Tuning an antibody against the MARF1 OST-type domain

The starting design is an antibody Fv that sits across the strands and a neighboring loop of its target, an HTH OST-type domain from bovine meiosis regulator and mRNA stability factor 1 (MARF1). All structures here are modelled, and their effects on binding are computed rather than measured.

Target sequence: SLYLFAKNVRSLLHTYHYQQLFLHEFSMAYSKYVGETLQPKTYGFSSVEELLGAIPQVVWIKGHGHKRIVVLKND

Starting design: VH: QVQLVQSGAEVKKPGASVKVSCKAFGYTFTDSEMHWVRQAPGQGLEWVGWIYPGDGDTNYAQKFQGRVTMTRDTSISTAYMELSRLRSDDTAVYYCARDSVDYDILFALDYWGQGTMVTVSS VL: DIQMTQSPSSVSASVGDRVTIACRASQSVLNFLNWYQQRPGKAPQLLIYAASSLQSGVPSRFSGSGSGTDFTLTINSLQPEDFATYYCQQPLIDPRTFGGGTKLEIK

Predicted structure:
């Protein structure tokens, strides 16, 4: 399940010109891309941030406060 | 209107400590990281680290880990950098610089202080 | 740590010339590449962010390009005030390393 999440996140971020988006926009962007509401608790996490932290091989979360962004790591 | 004003020049002996201040004007001090960058005479820019005044979180270049401490006082919008166990190769101009608060400018140092010369000599 | 290599370390040029300065990262920094200008005796000033975006107030004769590991700064039609030292910096991964600088001198 987490493997599929990671695969979908990689696919989603490749649709962005710079392979990044604001953390506060991530849940909606992912839900729209996959076609169902992202629920971190179905993966065992209490927040989107914690869930993304579980796939550090795929993404970074960078910045502070309102300027936090999710950035795709290079292969 | 954004301005960073640093404390005056310091002359120190090897083994001492120095604490440089950086007072912020014209923006909400707690909204962005404050970075410290130094420049030895005739040399390039060297990143020392940052502090996030909103929560006091810090990150330092490994070279300075254990010798540098960055703090802030949010009541007077002032960041501090303290460097201990000084040696002659710490002689440099020390700059504070803020990370931009503009959403369009990701992770760039858009305003710099005037610099503080720290001279370490016996 | 990401090493940032600038070339050349210095360049002599005349007013009106076109100059390019190269910056190479030891690993990809995506488009996270800033350029700073430092005039003698002054603090650095942000010139370009995100590889190619000009900071407010920067003349259009400055341009930046590149992504990944290879970046350039171009100054078209040099003016007397452009004789300074230029630094690239990657802000993606701490430590936020600078290039070694390129000193642009009047010929």
């Amino acid at each position: 399940s987490l493997y599929l999440f990671a695969k979908n996140v990689r696919s989603l971020l490749h649709t962005y010109h710079y392979q990044q988006l604001f953390l506060h926009e991530f849940s909606m962007a992912y839900s729209k891309y996959v076609g169902e509401t992202l629920q971190p608790k179905t993966y065992g996490f209490s927040s989107v941030e914690e869930l993304l932290g579980a796939i550090p091989q795929v993404v970074w979360i960078k910045g502070h406060g309102h300027k936090r962004i999710v950035v795709l790591k290079n292969d | 209107q954004v301005q960073l004003v640093q404390s005056g020049a310091e002359v120190k002996k090897p083994g001492a400590s120095v604490k440089v201040s950086c007072k912020a004007f014209g923006y909400t001090f707690t909204d962005s990281e404050m970075h410290w960058v130094r420049q030895a005479p005739g040399q390039g820019l060297e990143w020392v680290g940052w502090i996030y005044p909103g929560d006091g979180d810090t990150n330092y270049a490994q070279k300075f880990q254990g010798r540098v401490t960055m703090t802030r006082d949010t009541s007077i919008s002032t960041a501090y950098m303290e460097l201990s166990r000084l040696r002659s190769d710490d002689t440099a101009v020390y700059y504070c610089a803020r990370d931009s608060v503009d959403y369009d400018i990701l992770f760039a140092l858009d305003y710099w202080g005037q610099g503080t010369m720290v001279t370490v000599s016996s | 740590d990401i090493q940032m290599t600038q070339s050349p370390s210095s360049v002599s040029a005349s007013v009106g010339d076109r100059v390019t300065i190269a910056c190479r990262a030891s690993q990809s920094v995506l488009n996270f590449l800033n350029w700073y200008q430092q005039r003698p005796g002054k603090a650095p000033q942000l010139l370009i962010y995100a590889a190619s975006s000009l900071q407010s107030g920067v003349p259009s004769r400055f341009s930046g390009s590149g992504s990944g590991t290879d970046f350039t700064l171009t100054i078209n039609s040099l003016q007397p005030e452009d004789f300074a030292t230029y630094y690239c910096q990657q802000p993606l991964i701490d430590p936020r390393t600078f290039g070694g600088g390129t000193k642009l001198e009047i010929k």

Numbering runs sequentially along each chain. Heavy-chain E33, W50 and Y52 surround target H64. The long CDR-H3 loop makes backbone hydrogen bonds to target K67 and rests on F22, H66 and I69. The light chain covers target Y18, Q20 and W60, with its R96 close to the similarly positive target K62. This design is the first baseline, and each mutant is built on, and compared with, the best design so far.

What happens with heavy-chain D57Y/L106D and light-chain P91E? Predicted binding is far weaker. The original residues, in CDR-H2, CDR-H3 and CDR-L3, only graze the target, yet the mutant cannot be placed reliably. New acids at the interface or the loss of a loop-shaping proline could be responsible, but the effects cannot be separated.

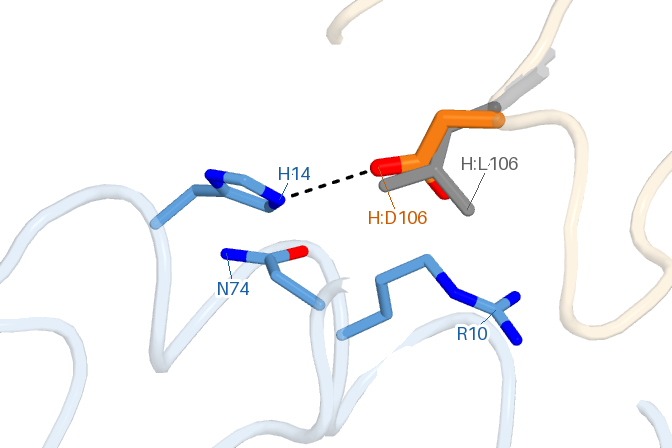
Heavy-chain L106D is shown with the old binder laid onto the new pose, the old side chain in gray, the new in orange and target R10, H14 and N74 in blue. Throughout, dashed lines are the polar contacts of just the one model drawn; the discussion ignores those that don't recur across predictions.

How does heavy-chain W50S, in CDR-H2, fare? It leaves predicted binding about the same. Tryptophan lies against target H64, whereas the small serine holds no lasting contact. Other contacts may compensate: heavy-chain D57 now hydrogen-bonds to target H64, and CDR-H3 adds packing against target H24 and I69. The baseline keeps tryptophan.

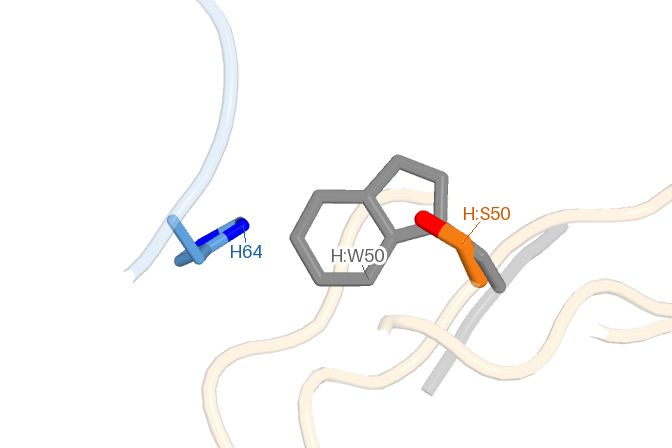
Heavy-chain W50S is shown with target H64.

What about heavy-chain Y103K, in CDR-H3? Predicted binding hardly moves. Tyrosine rests against target F22, H66 and K67, while lysine only brushes F22 and K67. The contacts do not explain why the lost packing costs so little, and the change is not kept.

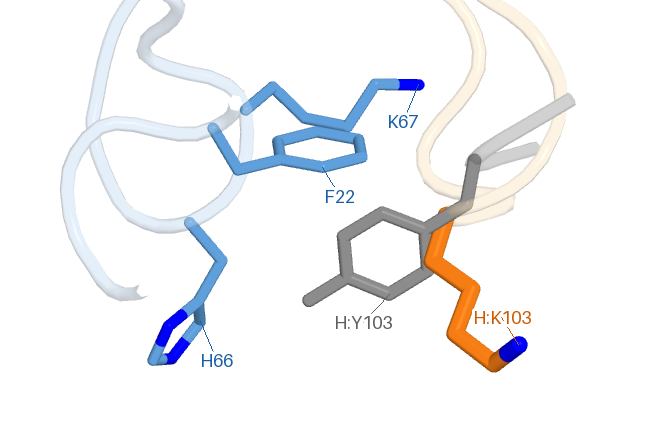
Heavy-chain Y103K appears with target F22, H66 and K67.

And heavy-chain Y103R, at the same position? Predicted binding is similar, so the baseline stands. Arginine trades the tyrosine's packing for a hydrogen bond to target H24, a salt bridge with E25 and a backbone hydrogen bond to K67. Losses elsewhere, including the bond from heavy-chain S100 to target K67, may offset these gains.

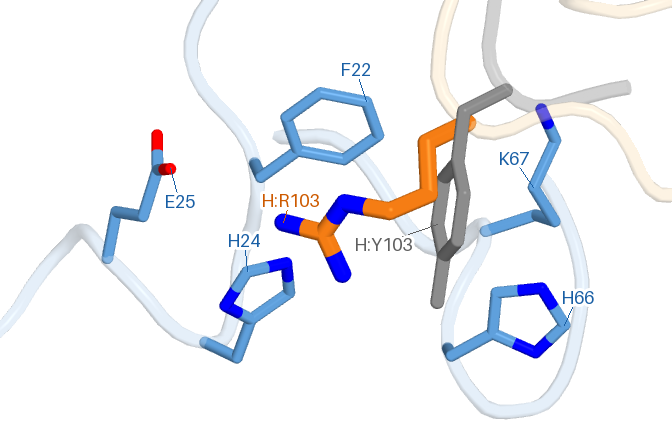
Heavy-chain Y103R is drawn with target F22, H24, E25, H66 and K67.

What does light-chain L92D/D94Y do in CDR-L3? It weakens predicted binding. In the baseline, light-chain L92 lies against target W60 and makes a backbone hydrogen bond to target K62, while light-chain D94 has no steady partner. The mutant has no dependable pose. Aspartate is plausibly a poor substitute for leucine beside a tryptophan ring, though the tyrosine may contribute too.

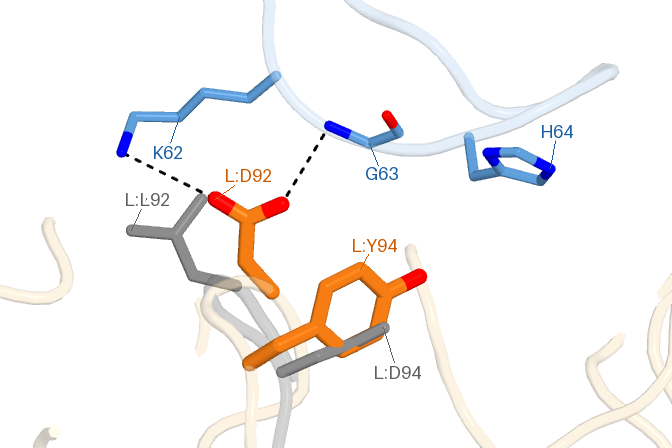
Light-chain L92D/D94Y is shown with target K62, G63 and H64, the old binder overlaid on the new pose.

Where does heavy-chain D99W with light-chain D94S lead? To much weaker predicted binding. Heavy-chain D99, in CDR-H3, originally skims target K67, and the light-chain aspartate makes no stable contact. The mutant's placement is uncertain. One possibility is that a bulky tryptophan disturbs CDR-H3 while removing a useful negative charge near the target lysine.

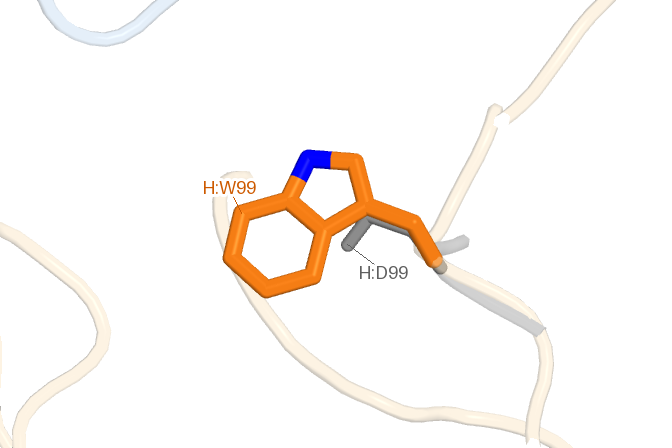
Heavy-chain D99W is shown with the old binder laid onto the new pose.

What is the effect of light-chain F32V, in CDR-L1? Binding is predicted to be weaker. Phenylalanine sits against target Q20 and I69, and with valine no convincing pose emerges. This lone change suggests that a short, branched side chain cannot fill the space the ring occupies.

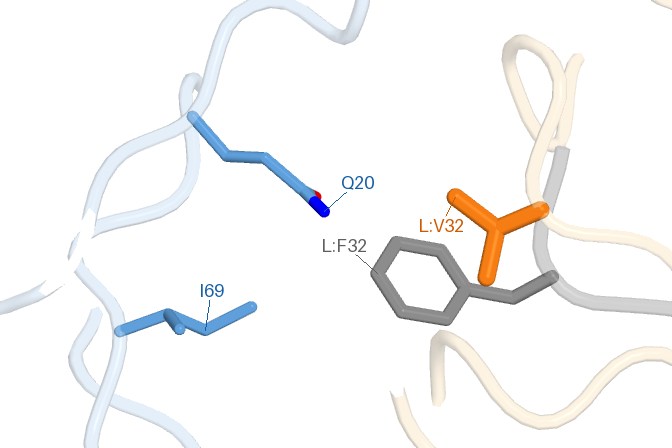
Light-chain F32V appears with target Q20 and I69.

How about heavy-chain V101W with light-chain S28H/R96D? Predicted binding stays level, and none is carried forward. In CDR-H3, tryptophan presses against target H66 and K67, which valine only grazes. In CDR-L1, histidine retains a hydrogen bond to target N74, now through backbone. In CDR-L3, aspartate removes the positive charge beside target K62 but finds no partner. These contacts look helpful and leave the flat result unexplained.

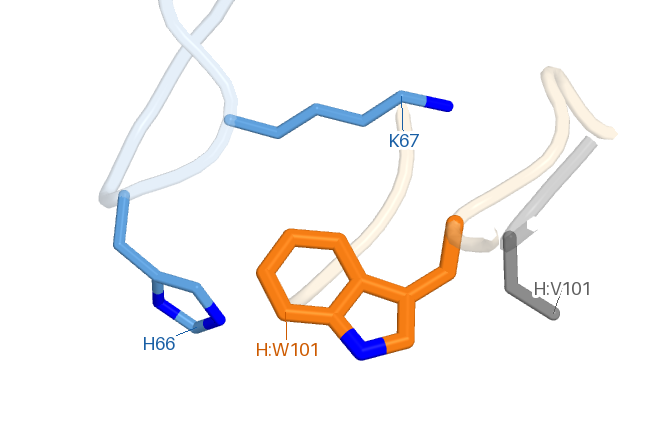
Heavy-chain V101W is drawn with target H66 and K67.

What follows from heavy-chain E33N/W50N with light-chain N31K? Predicted binding becomes far weaker. In the baseline, both heavy-chain residues touch target H64, the CDR-H1 glutamate also hydrogen-bonding to it, and light-chain N31 meets target Y18. The mutant cannot be positioned with confidence. Since serine is tolerated at heavy-chain position 50, suspicion leans toward the other two changes, though none is isolated.

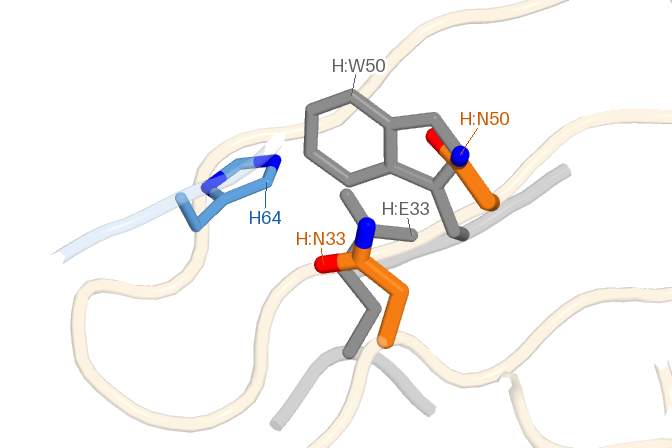
Heavy-chain E33N/W50N is shown with target H64.

What does heavy-chain V101L/Y103R bring? No appreciable difference in predicted binding. Leucine, like valine, only skims target H66 and K67. Arginine keeps the contact with target F22 and forms a salt bridge with E25, but no longer packs against H66 and K67. Gains and losses seem to cancel, and the starting design remains the baseline.

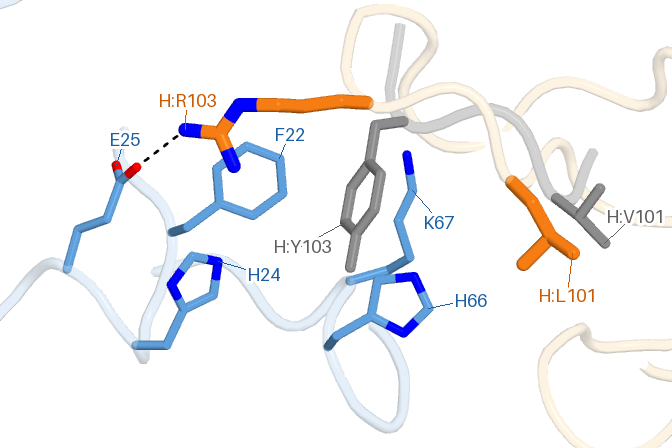
Heavy-chain V101L/Y103R appears with target F22, H24, E25, H66 and K67.

How does light-chain L92F/R96L fare? Predicted binding is stronger, and this mutant becomes the baseline. Phenylalanine preserves the contact with target W60 and the backbone hydrogen bond to K62, and also reaches V71. The new leucine has no steady contact but removes a positive charge near target K62. Broader packing, reduced repulsion or both could explain the gain, although the earlier mutant containing light-chain R96D removes that charge without a net benefit.

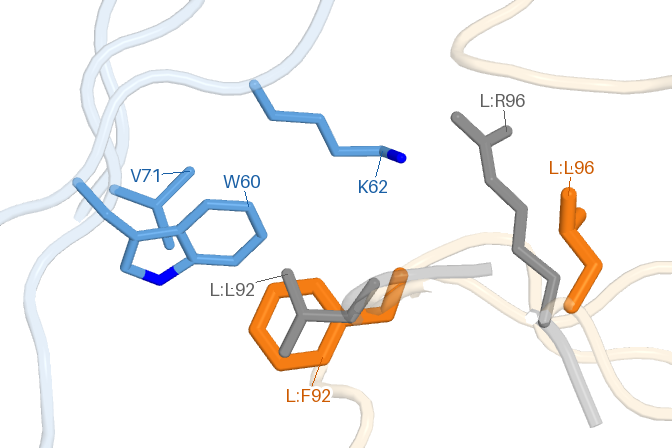
Light-chain L92F/R96L is drawn with target W60, K62 and V71.

What happens on adding heavy-chain D104K and light-chain F32H/P91M? Binding is predicted to be stronger, so all three enter the baseline. Histidine keeps a ring at light-chain position 32 but adds polar atoms, exchanging packing against target Q20 and I69 for a hydrogen bond to Q20 and contact with K62. Methionine makes the same backbone hydrogen bond to target K62 as the baseline's proline. Neither residue at heavy-chain position 104 steadily touches the target, though nearby L106 gains a backbone hydrogen bond to target K67. The credit belongs to the set.

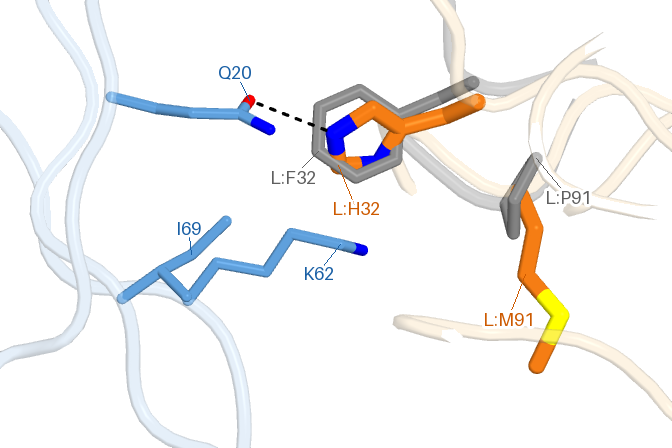
Light-chain F32H/P91M is shown with target Q20, K62 and I69.

What if light-chain F92L restores the original leucine? Predicted binding is essentially unchanged, and phenylalanine stays. Leucine loses target V71 but keeps the W60 contact and the backbone bond to K62. The larger ring therefore seems dispensable here, hinting that light-chain R96L matters in the earlier pair, although the surroundings have since changed.

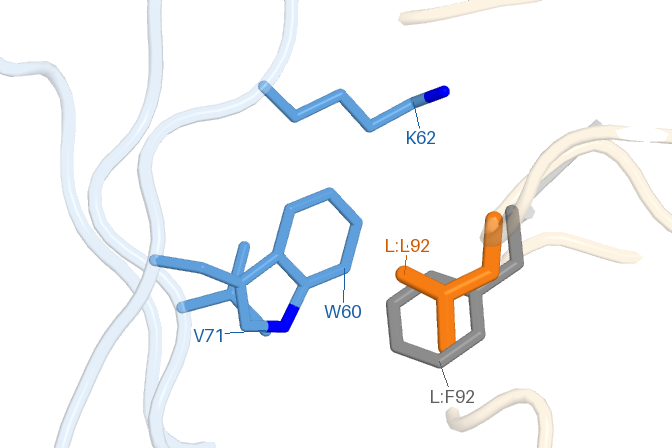
Light-chain F92L appears with target W60, K62 and V71.

What does heavy-chain Y103R do on the present baseline? It strengthens predicted binding and is kept. Here tyrosine touches target F22 and K67, whereas arginine lies along F22, H24, H66 and K67 and hydrogen-bonds to the backbone of H66. Its long chain and flat, hydrogen-donating tip suit both jobs. The same change is neutral in the starting design, so the intervening changes may have altered how the loop presents it.

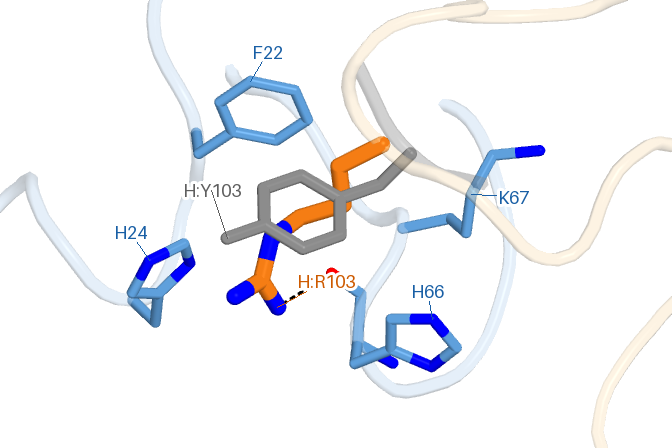
Heavy-chain Y103R is drawn with target F22, H24, H66 and K67.

And what of heavy-chain L106Y, in CDR-H3? Predicted binding is about the same, so leucine remains. Either residue makes the backbone hydrogen bond to target K67. Heavy-chain I105 gains packing against target Q20 and L21, while heavy-chain R103 loses target F22 and H24, apparently an even trade.

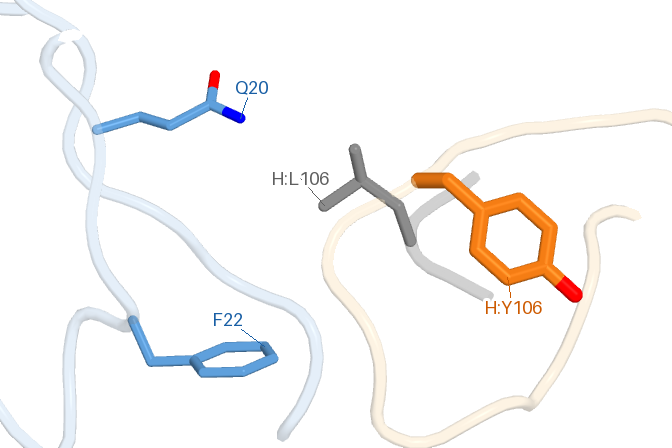
Heavy-chain L106Y is shown with target Q20 and F22.

The best design overall carries heavy-chain Y103R/D104K and light-chain F32H/P91M/L92F/R96L. Its predicted binding is far stronger than that of the starting design, with moderate confidence in the modelled interface.

Final design: VH: QVQLVQSGAEVKKPGASVKVSCKAFGYTFTDSEMHWVRQAPGQGLEWVGWIYPGDGDTNYAQKFQGRVTMTRDTSISTAYMELSRLRSDDTAVYYCARDSVDRKILFALDYWGQGTMVTVSS VL: DIQMTQSPSSVSASVGDRVTIACRASQSVLNHLNWYQQRPGKAPQLLIYAASSLQSGVPSRFSGSGSGTDFTLTINSLQPEDFATYYCQQMFIDPLTFGGGTKLEIK

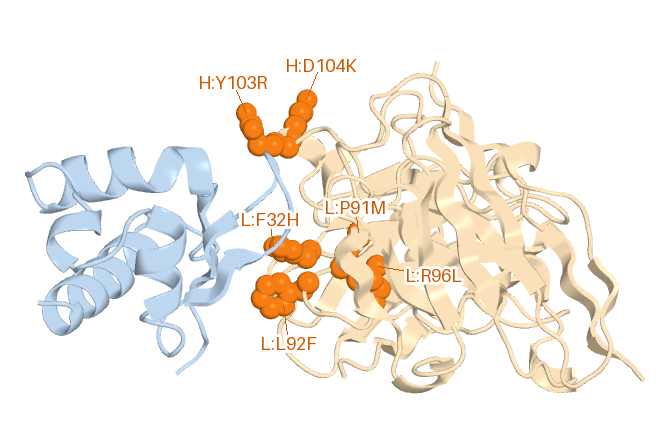
The whole final complex is shown with the target in pale blue, the binder in pale orange and the side chains that differ from the start as orange spheres.

The predictions favor a binder that holds the target's K62 to K67 stretch with both chains. Heavy-chain E33 and nearby aromatic rings cradle target H64, although heavy-chain W50 can give way to serine. CDR-H3 supplies backbone hydrogen bonds to target H66 and K67, an acid at position 99 to pair with K67, and a phenylalanine at 107 to cover target K62 and I69. At heavy-chain position 103, arginine is favored once the other retained changes are present.

On the light chain, the predictions favor a ring at position 32 beside target Q20, leucine or phenylalanine at 92 against target W60, and probably an uncharged residue at 96 near target K62. They argue against shrinking light-chain position 32 to valine. More tentatively, because the evidence comes from combined changes, they discourage acids at light-chain positions 91 and 92 or heavy-chain position 106, and the loss of the acids at heavy-chain positions 33 and 99.